Client: A lysine on one of the target's helices sits opposite an aspartate of my nanobody. The target is the twitching motility protein PilT from Oscillospiraceae, possibly just one domain of it.

Target sequence: MLQLIAGSKGTGKTKKIVGQAKAAVSQTDGKVAFIEKGAELTYDLPHDVRLFNTDDYDIGGAEAFYGFLAGIAASDYDVKHIFVDSVVKIVGDNTALVTEFVEKVDRLARKQEIEIVMTLSRDASEFSENINRFIVTNLA

Starting nanobody: QVQLVESGGGLVQPRGSLRLSCAASGFTSSIFLMSWYRQAPGKEREMVSTIFISFGGTNYSDSVKGRFTISRDNAKNTVYLHMNSLKPEDTAVYYCNADYKYGSPWGQGTQVTVSS

Numbering runs sequentially along each chain, with no antibody scheme. How do the two meet?

Consultant: Every structure and binding effect here is a computational prediction, with no experimental measurement behind it. That lysine is the target's K16, which forms a salt bridge with binder D99 in CDR3. Binder F52, F55 and N59 in CDR2 lie along the same helix, F32 in CDR1 reaches between it and target I5, and Y100 and K101 hydrogen-bond to the target's C-terminal stretch. Each round tests a binder mutation against the incumbent, the leading design at that point.

Client: What does G57->F in CDR2 do?

Consultant: Predicted affinity falls sharply. The glycine only grazes target A23 and Q27, and with phenylalanine the nanobody has no reliable placement. There may be no room for a ring so near the helix, or the loop may need glycine's backbone freedom.

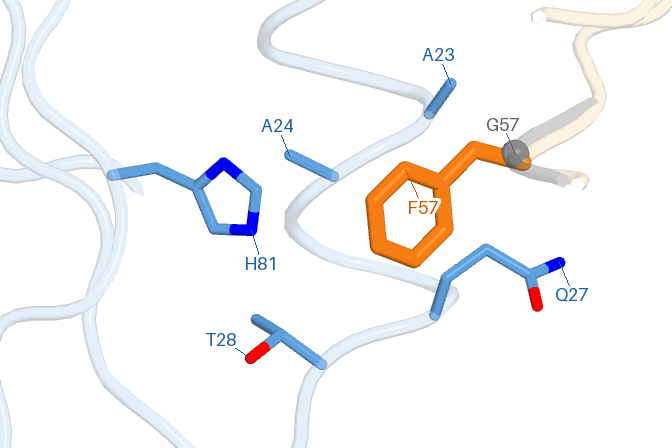
G57->F laid onto the earlier pose near target A23, Q27 and H81, with the old side chain gray, the new one orange and target residues blue. In every panel, a dashed line is a polar contact in that particular model; the discussion ignores those that don't recur across predictions.

Client: And D99->K in CDR3?

Consultant: It comes out far behind in the prediction. The aspartate pairs with target K16, whereas a lysine would bring positive charge against positive charge. No dependable complex emerges, which suggests that the salt bridge helps hold the pose.

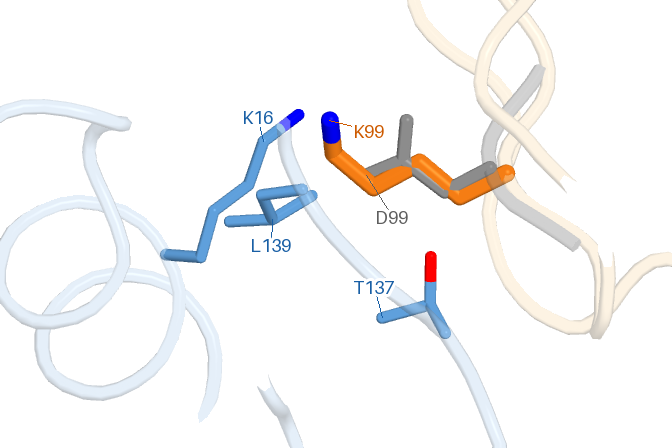
D99->K laid onto the earlier pose, with target K16, T137 and L139.

Client: What about L33->A in CDR1?

Consultant: Predicted affinity rises greatly, and this becomes the incumbent. The leucine only brushes target K16, and the alanine keeps no lasting contact. Elsewhere, binder F55 trades target Q27 for H81. Removing bulk beside K16 may let the surfaces settle together, though the contacts alone don't account for so large a gain.

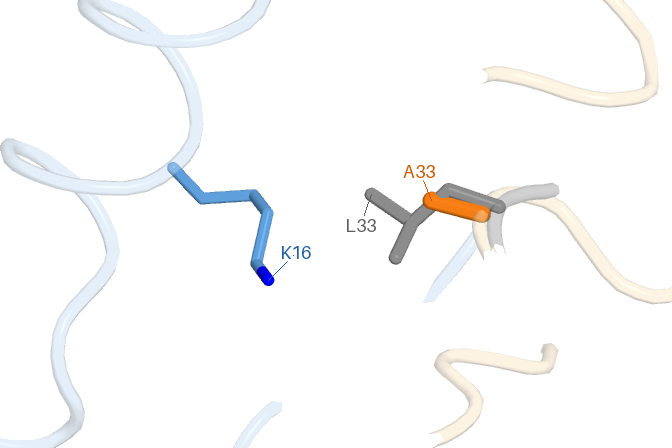
L33->A beside target K16.

Client: With A33 in place, how does F55->I in CDR2 fare?

Consultant: It is predicted to be deleterious. The phenylalanine spreads across target Q20, A24, H81 and E115, while isoleucine retains just Q20. Both are hydrophobic, so the broad, flat ring is probably what suits this surface.

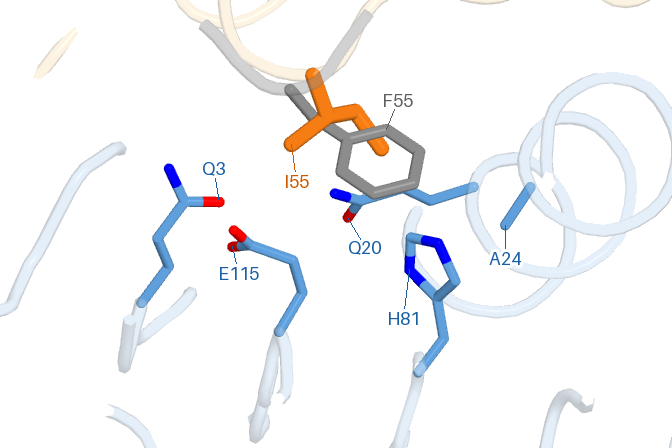
F55->I among target Q20, A24, H81 and E115.

Client: What happens with N59->S, also in CDR2?

Consultant: Predicted affinity falls. In the incumbent, the asparagine rests against target K22. Serine merely skims G19, and binder F55 loses its contact with target H81. The shorter side chain seems unable to support this edge of the interface.

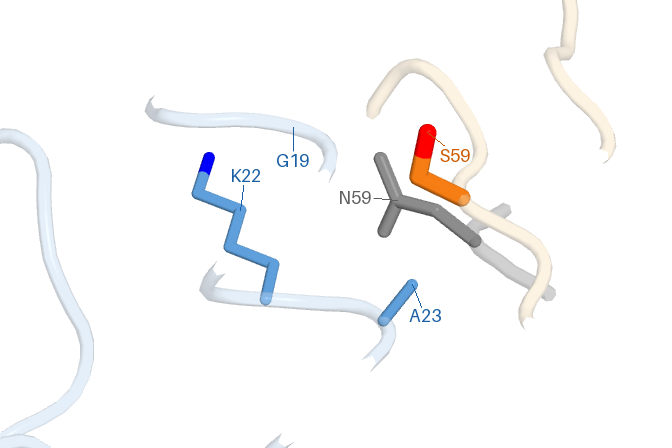
N59->S beside target G19, K22 and A23.

Client: And F32->Y in CDR1?

Consultant: That is predicted to be neutral, so the incumbent keeps F32. Either ring nestles against target I5, Q20, V136 and T137, and tyrosine adds a hydrogen bond to Q20. The bond may only repay the cost of taking the polar groups away from water.

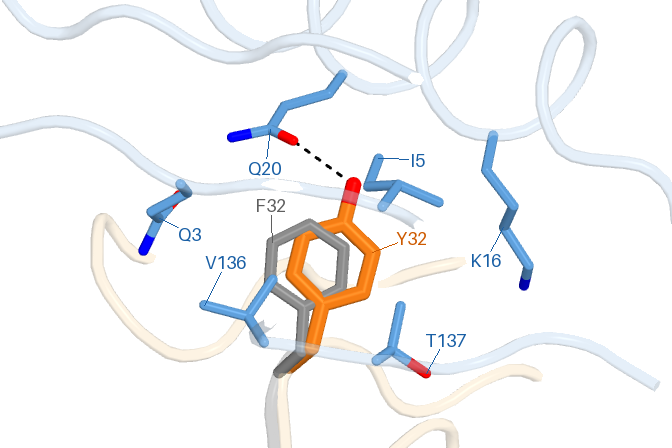
F32->Y surrounded by target I5, Q20, V136 and T137.

Client: How about F52->Q in CDR2?

Consultant: The variant comes out a long way behind in the prediction. Phenylalanine covers target G19, Q20 and A23, where the small glycine and alanine leave a flat patch on the helix. With glutamine, the pose becomes uncertain. A flexible polar chain is presumably a poor cover for that patch.

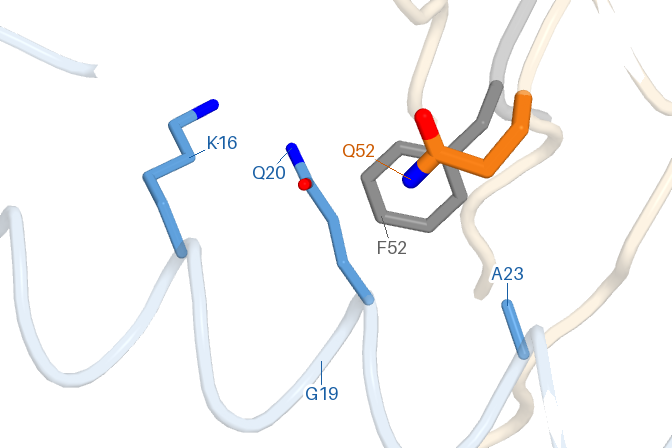
F52->Q facing target K16, G19, Q20 and A23.

Client: What does S54->E do in that loop?

Consultant: Predicted affinity drops. The serine hydrogen-bonds to Q3 on a target strand, while glutamate makes only glancing contact with M1 and Q3. The longer, charged side chain apparently gives up that bond without finding a replacement.

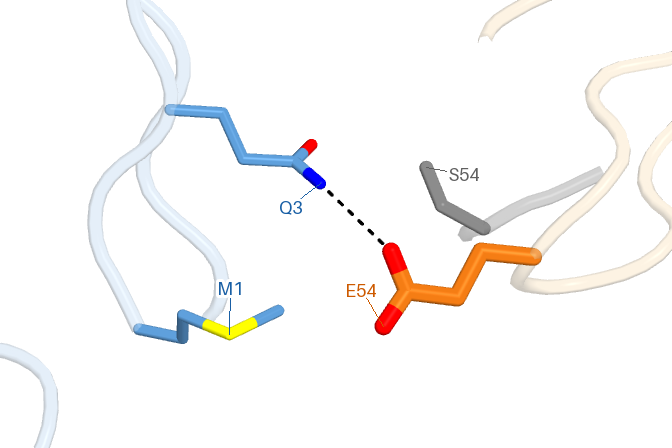
S54->E near target M1 and Q3.

Client: And G56->A, a little further along?

Consultant: It comes out ahead in the prediction and joins A33 in the incumbent. Glycine and alanine alike only graze target Q27, so the contacts don't explain the gain. Alanine restricts the backbone more and might steady CDR2 in a useful shape.

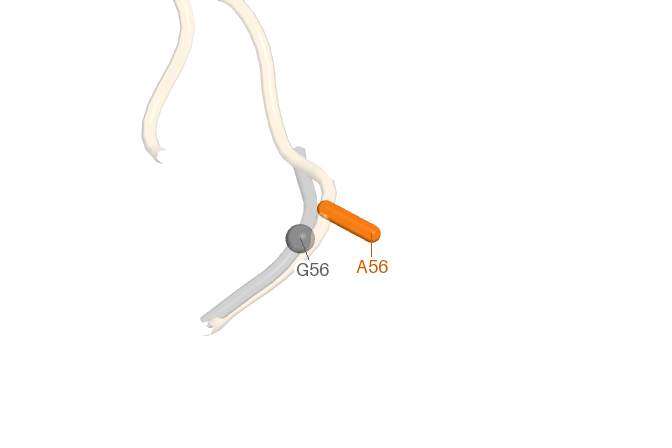
G56->A, with no target residue close enough to be drawn.

Client: On that background, what about F32->L?

Consultant: It is predicted to be strongly deleterious. The ring sits among target I5, Q20, V136 and T137, and with leucine the nanobody finds no convincing position. Since tyrosine is tolerated, this spot seems to need an aromatic shape as well as hydrophobicity.

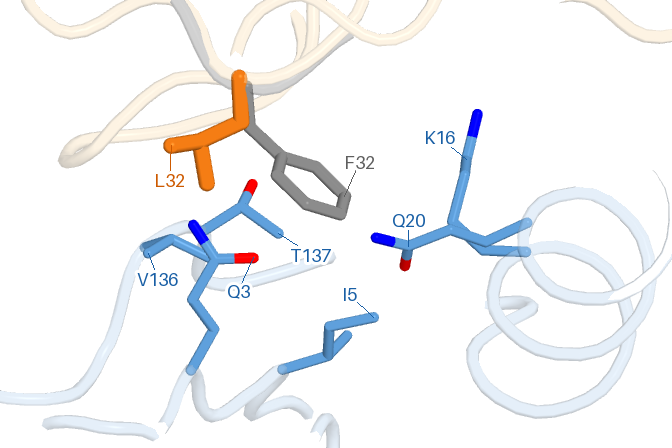
F32->L laid onto the earlier pose, with target I5, Q20, V136 and T137.

Client: How does N59->Y fare?

Consultant: Predicted affinity falls steeply. Tyrosine meets target G19 and K22, just as asparagine now does, but other contacts shift. Binder S35 gains a hydrogen bond to target K16, binder F52 loses touch with K16, and binder K101 loses its backbone hydrogen bond to target N138. The larger ring may nudge the nanobody out of register. With serine also behind, an intermediate size appears to fit.

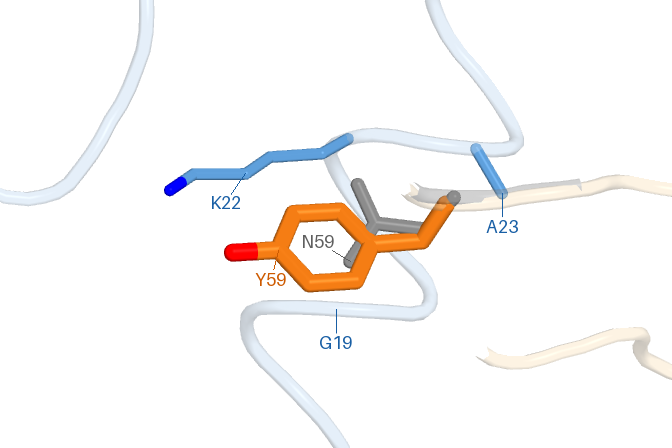
N59->Y against target G19, K22 and A23.

Client: What about S104->G in CDR3?

Consultant: That comes out far behind in the prediction, with no trustworthy pose. The serine only lightly touches target T137 and L139, too little to explain the loss. Glycine may loosen the loop that presents binder D99, Y100 and K101.

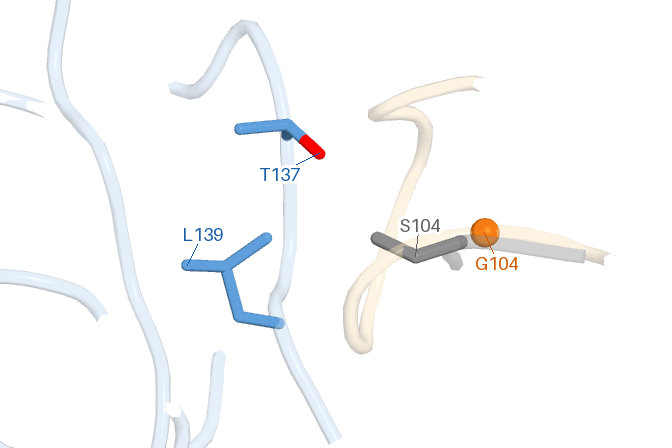
S104->G laid onto the earlier pose, near target T137 and L139.

Client: And D99->Y?

Consultant: Predicted affinity drops heavily. Aspartate bridges to target K16 and leans on T137. The tyrosine variant adopts a different pose, in which the new residue lies against target M1 and R110 and hydrogen-bonds to D106 and to the backbones of L2 and D106. Those contacts belong to another arrangement and evidently don't make up for the original one.

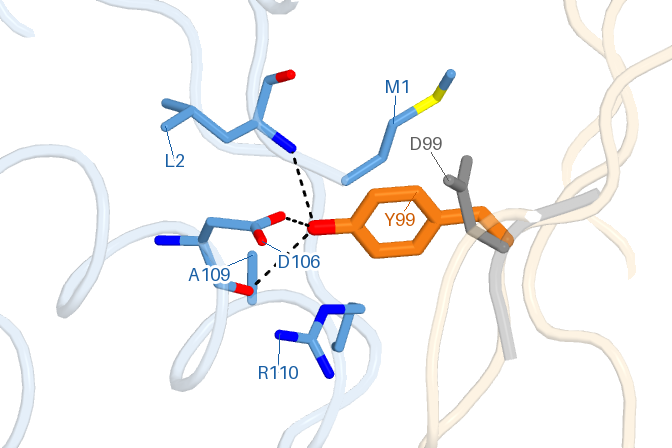
D99->Y with the old binder laid onto the new pose, near target M1, L2, D106 and R110.

Client: What does F52->I do?

Consultant: The mutation is predicted to be highly deleterious. Phenylalanine spans target K16, G19, Q20 and A23, but isoleucine holds only Q20. Binder F32 also loses target T137, and binder F55 loses Q20. New hydrogen bonds, from the binder's T58 backbone to target S26 and from binder N97 to target K16, don't compensate. Taken with glutamine, this points to the flat ring as the important feature.

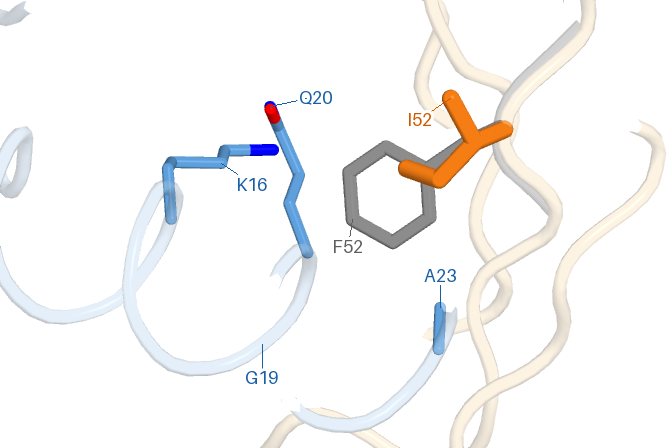
F52->I over target K16, G19, Q20 and A23.

Client: How about D99->H?

Consultant: It lands far behind in the prediction, and its placement is unresolved. Histidine can hydrogen-bond, but cannot offer target K16 a negative charge. Lysine, tyrosine and histidine all lack that charge and are all larger than aspartate, so both charge and fit may matter.

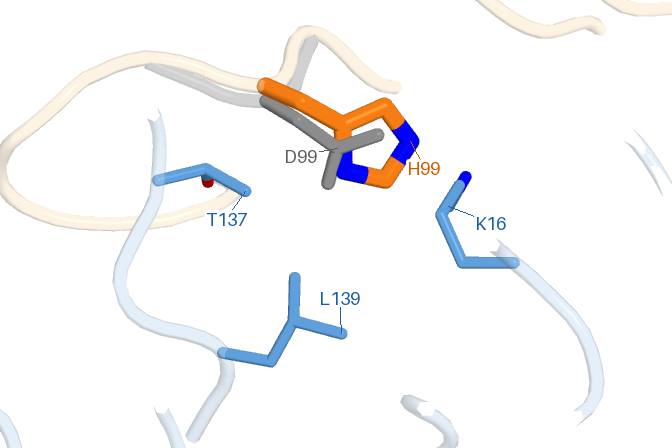
D99->H laid onto the earlier pose, with target K16, T137 and L139.

Client: And its neighbor, Y100->S?

Consultant: Predicted affinity falls a long way. The tyrosine's backbone hydrogen-bonds to target T137, whereas serine's pairs with the backbone of N138. Binder F32 loses target I5 and T137, and binder F52 loses K16. Although Y100 makes its bond through the backbone, its ring may brace CDR3 and keep the other loops seated.

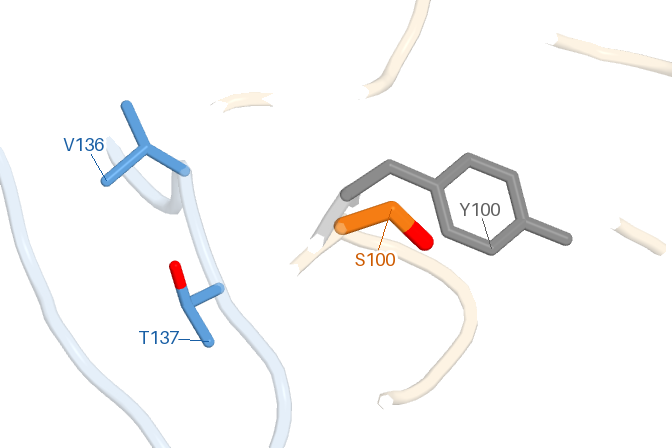
Y100->S beside target V136 and T137.

Client: What happens with F55->L?

Consultant: It comes out behind in the prediction. In this incumbent, phenylalanine rests on target Q20. Leucine keeps that and adds E115, while binder D99 picks up target L139, so the contacts don't explain the decline. As with isoleucine, an aliphatic chain seems an imperfect substitute for the ring.

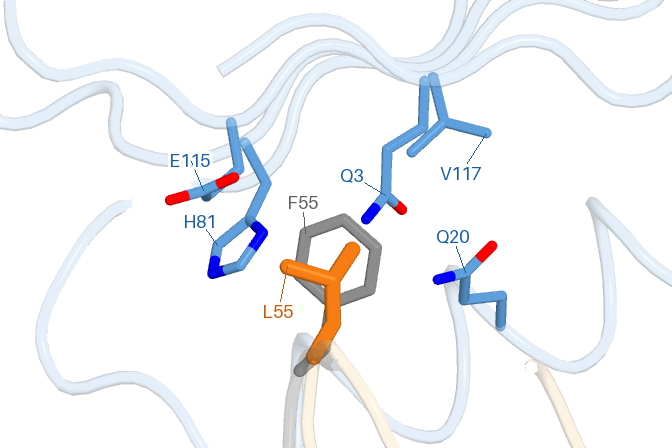
F55->L near target Q20, H81 and E115.

Client: And N97->K in CDR3?

Consultant: That is predicted to be severely deleterious. The asparagine sits at the fringe of target K16, and lysine leaves the complex without a settled pose. A long, positive side chain there could repel K16 or crowd its pairing with binder D99.

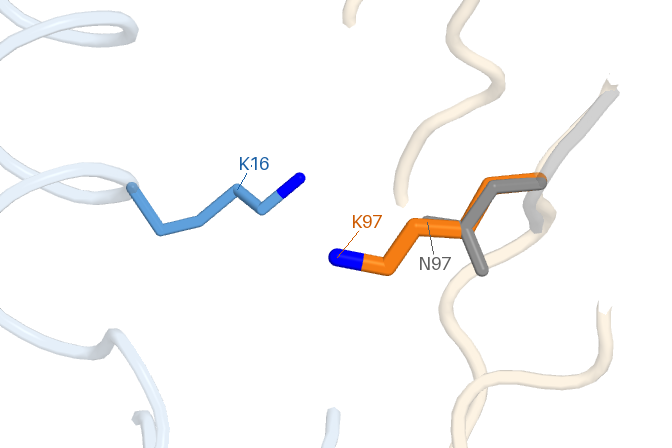
N97->K laid onto the earlier pose, near target K16.

Client: Which design leads overall?

Consultant: The one carrying L33->A and G56->A. It comes out far ahead of the starting nanobody in the prediction, with a confidently modelled interface.

Final nanobody: QVQLVESGGGLVQPRGSLRLSCAASGFTSSIFAMSWYRQAPGKEREMVSTIFISFAGTNYSDSVKGRFTISRDNAKNTVYLHMNSLKPEDTAVYYCNADYKYGSPWGQGTQVTVSS

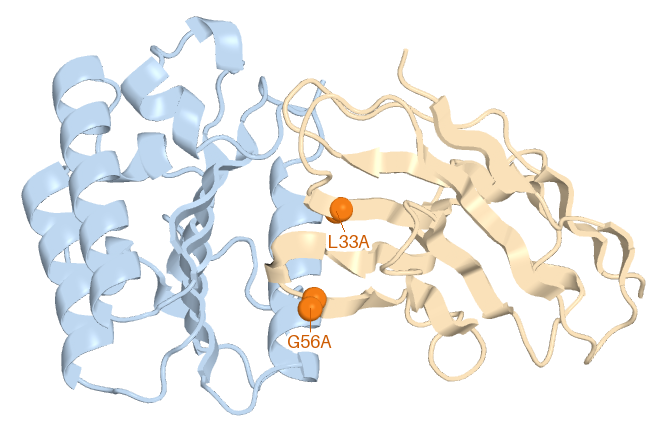
The whole final complex, with the target pale blue, the binder pale orange and the side chains that differ from the start as orange spheres.

Client: So what does this target want from a binder?

Consultant: The predictions favor a compact negative partner for target K16, supplied by binder D99, with a small side chain nearby at position 33. They also favor aromatic rings: phenylalanine or tyrosine at binder 32 against target I5, Q20, V136 and T137, phenylalanine at 52 over the helix from K16 to A23, and phenylalanine at 55 beside Q20.

In CDR3, the backbones of binder Y100 and K101 fasten to target V136 through N138, and keeping Y100 and S104 is favored, perhaps for loop shape. In CDR2, the preferred residues are serine at 54, alanine at 56, glycine at 57 and the mid-sized asparagine at 59.

The predictions argue against positive charge near target K16, aliphatic or flexible polar replacements for the binder's rings, glutamate at binder 54, and bulky rings at 57 or 59. Added contacts alone don't signal higher predicted affinity, since both retained mutations are alanines that hardly meet the target.